Editing an Antibody Fv Against an Anti-Sigma Factor

The surface this binder covers is made of several strands of the target, together with nearby loops and the ends of its chain. The target is an anti-sigma factor from Actinomycetota, or possibly one domain of it, and the binder is an antibody Fv.

Target sequence: MKADEITLTMPRDRAFYTVAHLVLGGLGIRLNLTIENLEDLQLALDAVLERVRETDEVTITLRLKGGEIETAIGPMRDGVGDELEASGGEEVGLRRILDTLVDRVELSPGEGGDWVKLTKAVEVRSE

Starting design: VH: QITLKESGPTLVKPTQTLTLTCTFSGFSLNTINVFVSWIRQPPGKALEWLALIDWEDKKLNNPSLKSRLTVTKDTSKNQVVLTMTNMDPVDTATYYCARGYVGDGFDYWGQGTLVTVSS VL: DIQMTQSPSSLSTSVGDRVTITCRASQGVDKYLAWYQQKPGKAPKLLIYEAFWKGSGVASRFSGSGSGTDFTFTISSLQPEDVATYFCQQVYSDNWTFGQGTKLEIK

Co-folded model of the target and the binder:
């Protein structure tokens, strides 16, 4: 039994962030996600996209998983793990930004390097 | 806090029908892409997947056992029921219920219940 | 049915050592492979799903890799609490099969 997922491979270019936002928007409507939660997830995605590996393309996988949307982005550039573990100072780090926007942030080895997974809770639709 | 617990008889005679109930809390079978599954493990042996039922009432059964297995759910009681007919001593095992999401395997398991089949 | 074959069947090694367990599927299962840890008298615990993602609360020393038919599970530095039997499972087909297990012990 395969998961219900959408995979988007797109050029590593800010011009294509809108495509990823539209796909998330479509899922958000289907799951009756609030505008605030959708905007939070889109902001978190943008922050992660700024840190992807300097290649021609980036891959984004979106999964509906119970009452959650999982968004996996990769491959990441080197050092993102260190940024996610950084907790000090007066500067707002990547971890703190993501923690205000999504419910869980994970890093894992994957194809082409490390991948970031963002998990955001959504309401369960009865229909 | 997600929990699952198996209940039912611990001793069954050959040819009898086993009925096990999985009672769970902390999630609902109305949640998209969630399922509850039954898995068994004979003493000292590998795990064997038996059956599952998902959020759309879709069912899958292990093909080698499918004529013996029935799985049903009652989402209002947070329960899933396994029925297994014509029990034999080789069916002696610890029976688990577990939750999963499509594609991911089983992330939460009950403690298991040992079912012994003997005269 | 898709057969899952684990290697080795048992392993005895020292605290701090790197542990590698392999799992081979008789047919391609894409990325749909999970790894479980089972301690005596306990239910299995999910460690890895989709070949490389860690389950909730799983320690960083555990990792997985592979796709298709050949999969690897690694403990980067063995700890005393890691003594257990480890299983792989494919969740690709309509009959979700487990490997026969690898028993891990400390010398």
């Amino acid at each position: 039994m395969k998961a219900d997922e959408i995979t988007l491979t797109m050029p590593r270019d800010r011009a294509f962030y809108t495509v990823a936002h539209l796909v998330l928007g479509g899922l958000g409507i289907r799951l009756n996600l609030t505008i605030e939660n959708l905007e939070d997830l889109q902001l978190a995605l943008d922050a992660v996209l700024e840190r992807v590996r300097e290649t021609d393309e980036v891959t984004i996988t979106l999964r509906l998983k119970g009452g959650e949307i999982e968004t996996a982005i990769g491959p990441m550039r080197d050092g993102v793990g260190d940024e996610l573990e950084a907790s000090g100072g007066e500067e707002v780090g990547l971890r703190r930004i993501l923690d205000t926007l999504v419910d869980r942030v994970e890093l894992s080895p994957g194809e082409g390097g490390d991948w970031v997974k963002l998990t955001k809770a959504v309401e369960v639709r009865s229909e | 806090q997600i929990t699952l617990k198996e209940s039912g008889p611990t001793l069954v005679k050959p040819t009898q029908t086993l009925t096990l109930t999985c009672t769970f809390s902390g999630f609902s079978l109305n949640t998209i892409n969630v399922f509850v599954s039954w898995i068994r493990q004979p003493p000292g042996k590998a795990l064997e997947w038996l059956a599952l039922i998902d959020w759309e009432d879709k069912k899958l059964n292990n093909p080698s056992l499918k004529s013996r297995l029935t799985v049903t759910k009652d989402t209002s009681k947070n329960q899933v029921v396994l029925t297994m007919t014509n029990m034999d001593p080789v069916d002696t095992a610890t029976y688990y219920c577990a939750r999963g999401y499509v594609g991911d395997g089983f992330d939460y398991w009950g403690q298991g219940t040992l079912v012994t089949v003997s005269s | 049915d898709i057969q899952m074959t684990q290697s080795p069947s048992s392993l005895s090694t020292s605290v701090g050592d790197r542990v590698t367990i392999t799992c081979r599927a008789s047919q391609g299962v894409d990325k749909y492979l999970a790894w479980y840890q089972q301690k005596p008298g306990k239910a299995p615990k999910l460690l890895i799903y989709e070949a490389f993602w860690k389950g909730s609360g799983v320690a960083s020393r555990f990792s997985g890799s592979g796709s298709g038919t050949d999969f690897t599970f690694t403990i980067s530095s063995l700890q005393p609490e890691d003594v257990a039997t480890y299983f792989c499972q494919q969740v690709y087909s309509d009959n979700w099969t487990f490997g026969q297990g690898t028993k891990l012990e400390i010398k």

All structures here are models, and the effect of each edit on binding is computed, not measured. Residues are numbered sequentially along each chain. Every trial is built on and compared with the template, meaning the best design so far. The first template is the starting design, which cannot be placed reliably on the target.

Trial 1. What happens when heavy D104E lengthens an acidic side chain in CDR-H3?

Result: The variant ranks about level with the template and is not kept. Neither design has a dependable position on the target, so there are no contacts to compare.

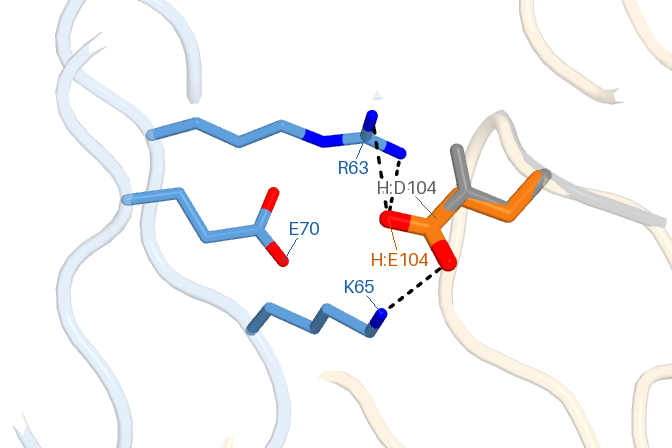
Heavy D104E is shown with the old side chain in gray, the new one in orange, and target R63, K65 and E70 in blue. In every panel, a dashed line is a polar contact in that particular model; some don't hold up in repeat predictions, and the text doesn't count them.

Trial 2. How does the design respond to heavy Y101Q, light E50W and light V91R together?

Result: It underperforms in silico, and the template stays. The edits remove a ring from CDR-H3, trade an acid for a ring in CDR-L2 and add a positive charge to CDR-L3. With the binding geometry still uncertain, contacts cannot explain the decline.

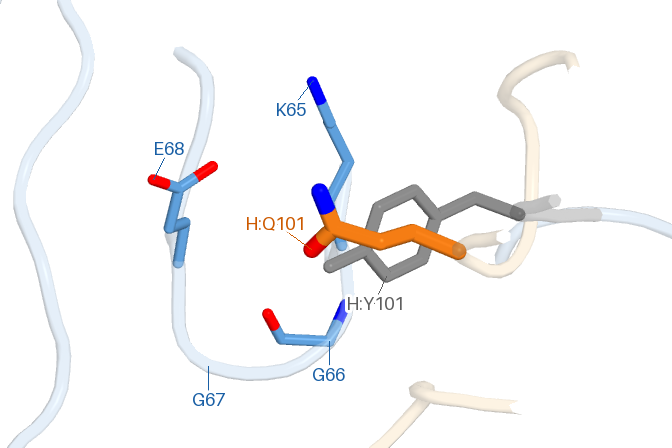
Heavy Y101Q is shown with target K65, G66, G67 and E68.

Trial 3. What does heavy I32Y do, replacing a branched side chain in CDR-H1 with an aromatic one?

Result: The variant ranks far higher and becomes the template. The Fv now takes a well-defined position, in which heavy Y32 lies against target L64 and hydrogen-bonds to target D4, while its backbone pairs with that of target G66. Tyrosine offers both a flat nonpolar face and a hydroxyl, which plausibly suits this mixed patch better than isoleucine does.

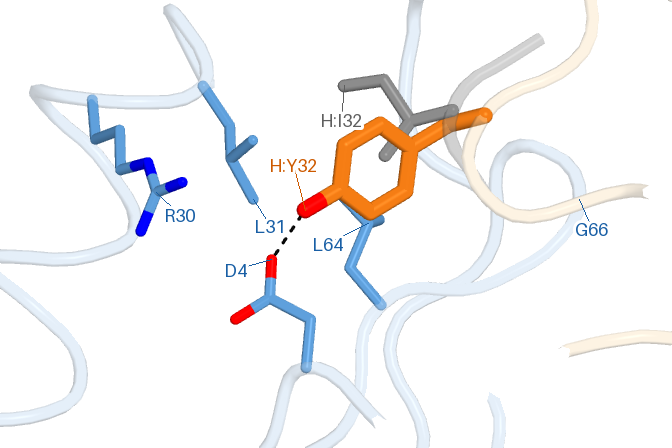
Heavy I32Y is shown with target D4, R30, L31, L64 and G66.

Trial 4. What follows from heavy D54F, which swaps an acid for a ring in CDR-H2?

Result: The edit is computed to be roughly neutral and is left behind. Either side chain rests against target M1. Elsewhere, light V91 and Y92 gain backbone hydrogen bonds to target M1, while heavy K58 loses touch with it and light Y32 loses its bond to target E5. Such shifts may cancel out.

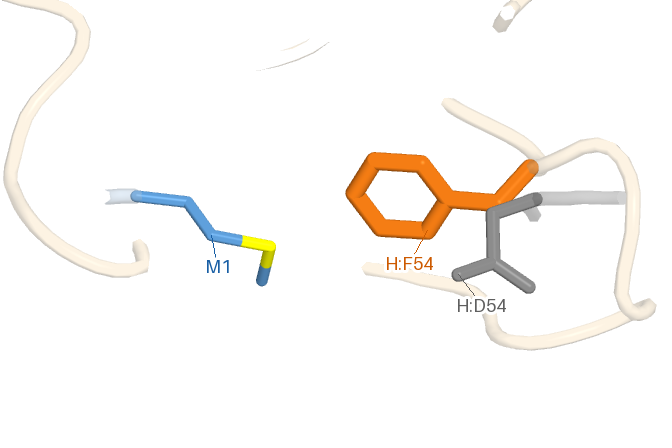
Heavy D54F is shown with target M1.

Trial 5. How does light Y32H fare, with its smaller ring in CDR-L1?

Result: The modelled interaction gets weaker, so tyrosine stays. It sits against target A3 and hydrogen-bonds to target E5, whereas histidine makes no lasting contact, probably for lack of reach. The salt bridge from light E50 to target R63 also disappears.

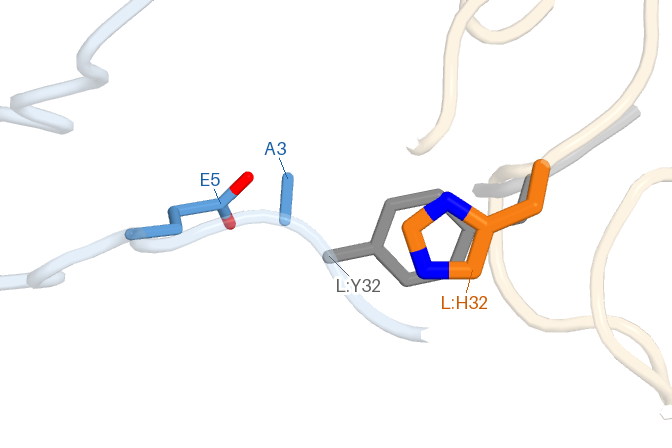
Light Y32H is shown with target A3 and E5.

Trial 6. What is the effect of light W96L, which trims a large side chain in CDR-L3?

Result: Predicted binding is about the same, and the template is unchanged. Tryptophan only grazes target M1, so little seems lost when leucine falls short of it. Heavy F35 and light Y92 pick up contacts with that methionine as heavy K58 lets go.

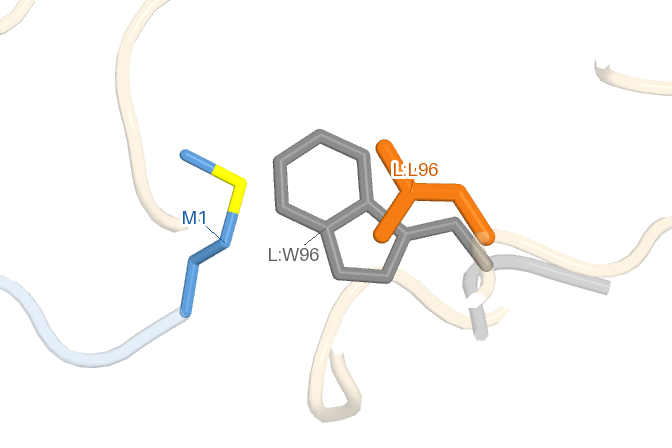
Light W96L is shown with target M1.

Trial 7. What do heavy Y32F, light K31R and light Y32A do in combination?

Result: The variant is expected to be a far weaker binder and is dropped. It no longer has a reliable placement. Phenylalanine lacks the hydroxyl for bonding to target D4, alanine gives up the side chain that met target A3 and E5, and arginine reshapes the charge that paired with target E5. Losing the tyrosines is a likely cause, but their shares cannot be separated.

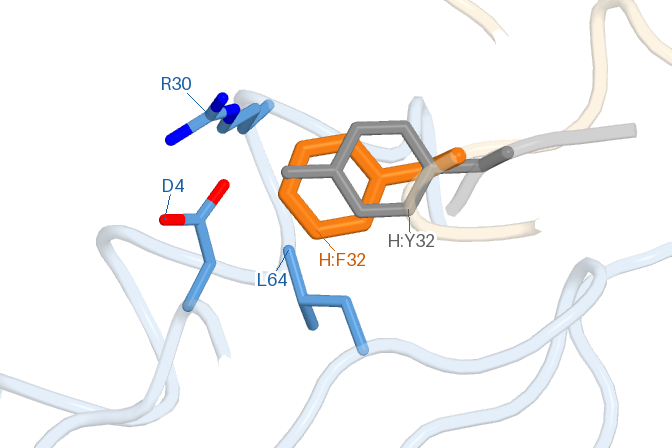
Heavy Y32F is shown with target D4, R30 and L64.

Trial 8. Where does heavy N30S, a smaller polar residue in CDR-H1, leave the design?

Result: It ranks alongside the template, which stays. Neither residue holds a contact with the target, which fits the outcome.

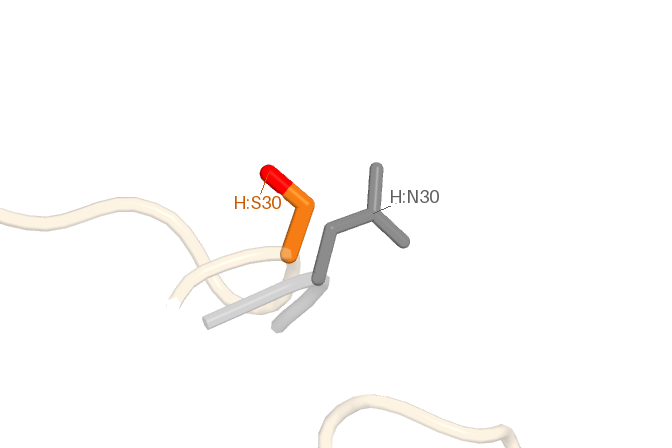
Heavy N30S is shown, with no target residue near enough to draw.

Trial 9. What happens when heavy D54T puts a small, uncharged residue in CDR-H2?

Result: The modelled interaction holds about steady, and the edit is not kept. Threonine lies against target M1, as aspartate and phenylalanine do, while nearby contacts reshuffle. This position appears to need neither a charge nor a particular size.

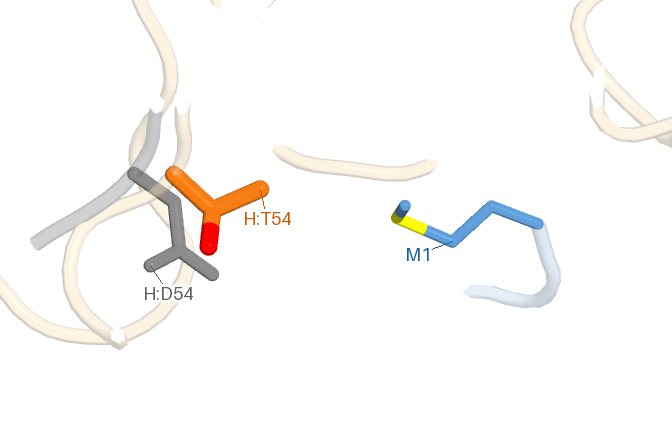
Heavy D54T is shown with target M1.

Trial 10. How do heavy N30S, heavy N33D and light K54R perform as a set?

Result: The variant outperforms the template in silico, and all three edits are carried forward. Light K54 only brushes target E106, but arginine hydrogen-bonds to the backbone of target L107. Its own backbone also bonds to target S108, a role light F52 gives up. Heavy D33 just skims target R63 and L64, much as asparagine does, and heavy S30 has no stable contact. The arginine's hold on the strand may help, as may an acid near target R63, but neither is tested alone.

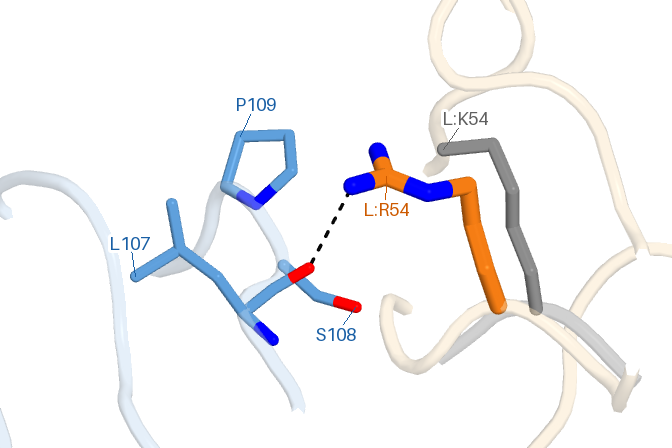
Light K54R is shown with target L107, S108 and P109.

Trial 11. What does heavy D104E do on the present template?

Result: The edit is computed to be unfavorable, so aspartate stays. Both acids form salt bridges with target R63 and K65. The longer glutamate also leans on target K65 but comes close to target E70, where repulsion may outweigh the added packing. Light D94 loses its bond to the backbone of target M1 as well. In trial 1, there may have been no settled interface to disturb.

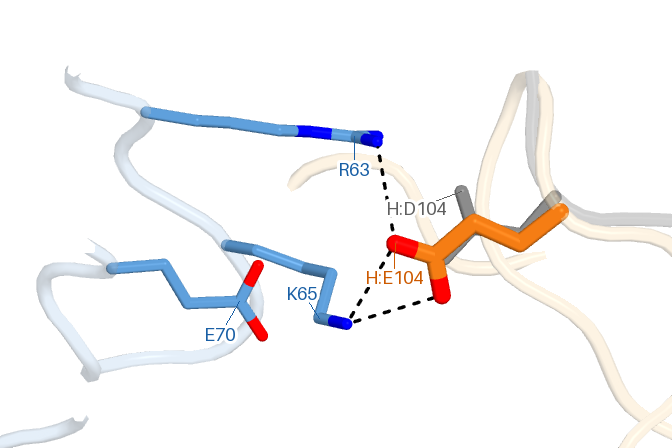
Heavy D104E is shown with target R63, K65 and E70.

Trial 12. What comes of combining heavy D33K, heavy V102D and light Y32W?

Result: The variant ranks far lower and is discarded. Its position on the target becomes uncertain. In the template, heavy V102 nestles against target M1, K2 and A3, where burying an aspartate could be costly. Heavy K33 may repel target R63, and light W32 adds bulk near target E5. Any of these could contribute.

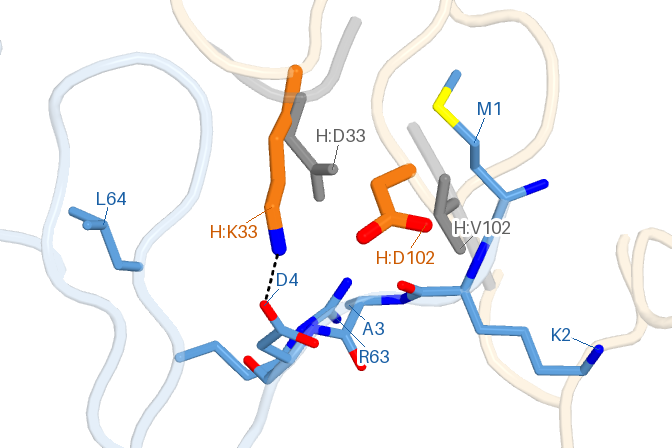
Heavy V102D and heavy D33K are shown with target M1, K2, A3, D4, R63 and L64.

Trial 13. What does light W96L do on the present template?

Result: The variant is expected to be a stronger binder and becomes the template. Neither side chain keeps contact with the target, so the effect looks indirect. The backbones of light V91, Y92 and S93 gain hydrogen bonds to the backbone of target M1, while heavy K58 and light D94 lose their contacts with it. Leucine may let CDR-L3 settle against the target's N-terminus. Some of these bonds also appear in neutral trials, however, so contacts do not fully explain the difference from trial 6.

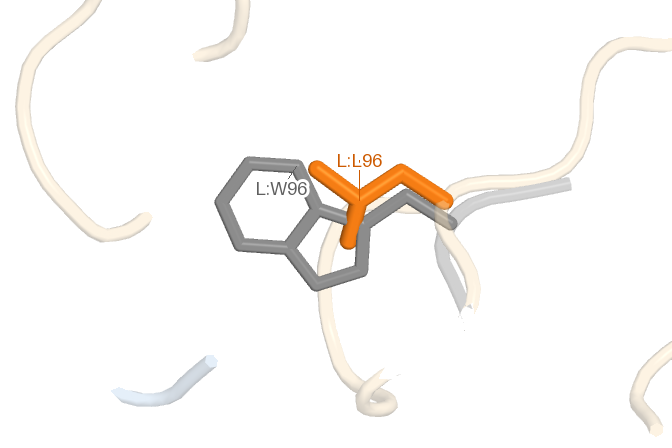
Light W96L is shown, with no target residue near enough to draw.

Trial 14. How does the design respond when heavy G103I adds a side chain in CDR-H3?

Result: The modelled interaction gets much weaker, and glycine stays. Glycine scarcely meets target M1, whereas isoleucine presses against target A3 and R63. Heavy Y32 regains a bond to target D4, but the template's salt bridge from heavy D33 to target R63 is lost. Heavy L52 also parts from target M1, and light Y32 from target K2. The added bulk probably displaces its neighbors, or the loop may need glycine's flexibility.

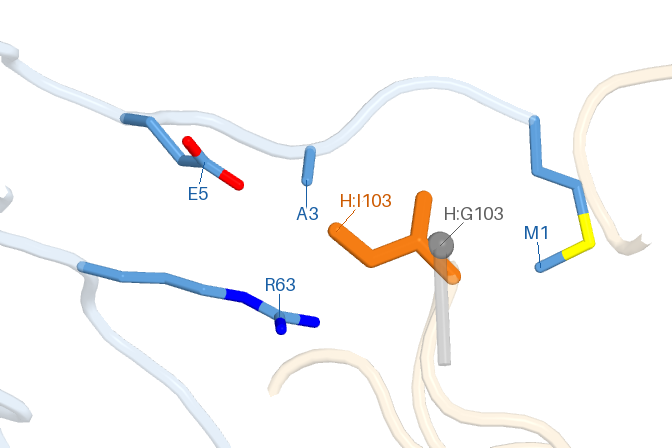
Heavy G103I is shown with target M1, A3, E5 and R63.

Trial 15. What is the effect of light Y49Q, an edit in the framework?

Result: It performs about equally in silico and is not adopted. Tyrosine hydrogen-bonds to target K117, while glutamine makes only glancing contact with target K65. The salt bridge from heavy D33 to target R63 goes too, suggesting that neither bond is essential.

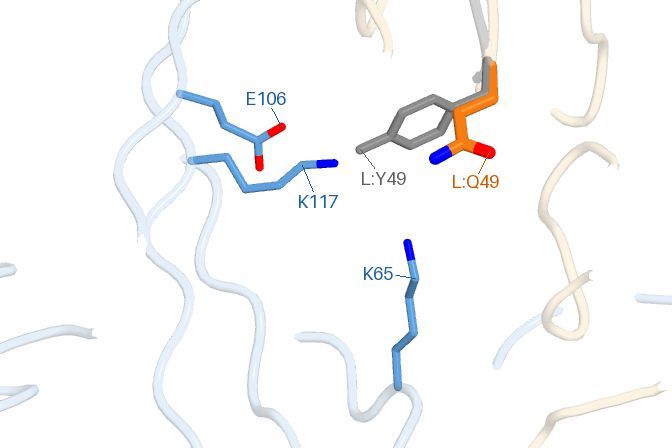
Light Y49Q is shown with target K65, E106 and K117.

The best design overall is that of trial 13. It carries heavy N30S, I32Y and N33D with light K54R and W96L, ranks far higher than the start, and has a confidently predicted interface.

Final design: VH: QITLKESGPTLVKPTQTLTLTCTFSGFSLSTYDVFVSWIRQPPGKALEWLALIDWEDKKLNNPSLKSRLTVTKDTSKNQVVLTMTNMDPVDTATYYCARGYVGDGFDYWGQGTLVTVSS VL: DIQMTQSPSSLSTSVGDRVTITCRASQGVDKYLAWYQQKPGKAPKLLIYEAFWRGSGVASRFSGSGSGTDFTFTISSLQPEDVATYFCQQVYSDNLTFGQGTKLEIK

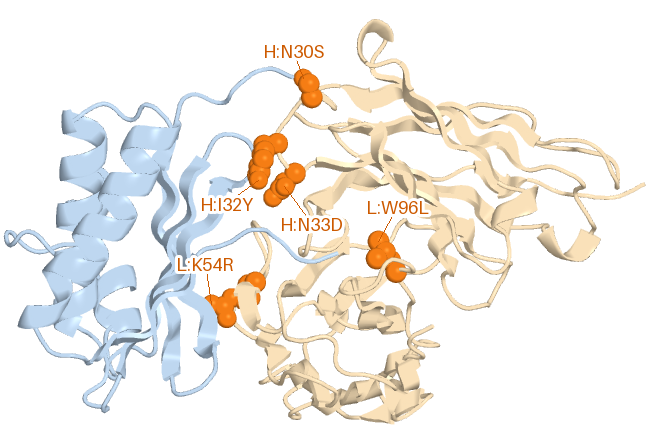
The whole final complex is shown with the target in pale blue, the binder in pale orange, and the side chains that differ from the start as orange spheres.

So what does this target want from a binder? The predictions most clearly favor tyrosine at heavy 32, beside target L64 and G66. At the target's N-terminus they favor tyrosine at light 32 and, in the later template, leucine at light 96. Nonpolar heavy F35, L52, L60 and V102 gather around target M1 there, while the CDR-L3 backbone supplies hydrogen bonds. The basic patch at target R63 and K65 is met by acids, with aspartate preferred at heavy 104. Along the strands, the model has light R54 bonding to target L107 and S108, and aromatic light F52 and W53 covering target W115, although those rings are never varied.

The predictions tolerate the edits tried at heavy 30, heavy 54 and light 49. They disfavor bulk at heavy 103, a longer acid near target E70 and histidine at light 32. On the less certain evidence of combined edits, they also argue against removing the hydroxyl at heavy 32, burying a charge at heavy 102 or placing a positive charge beside target R63.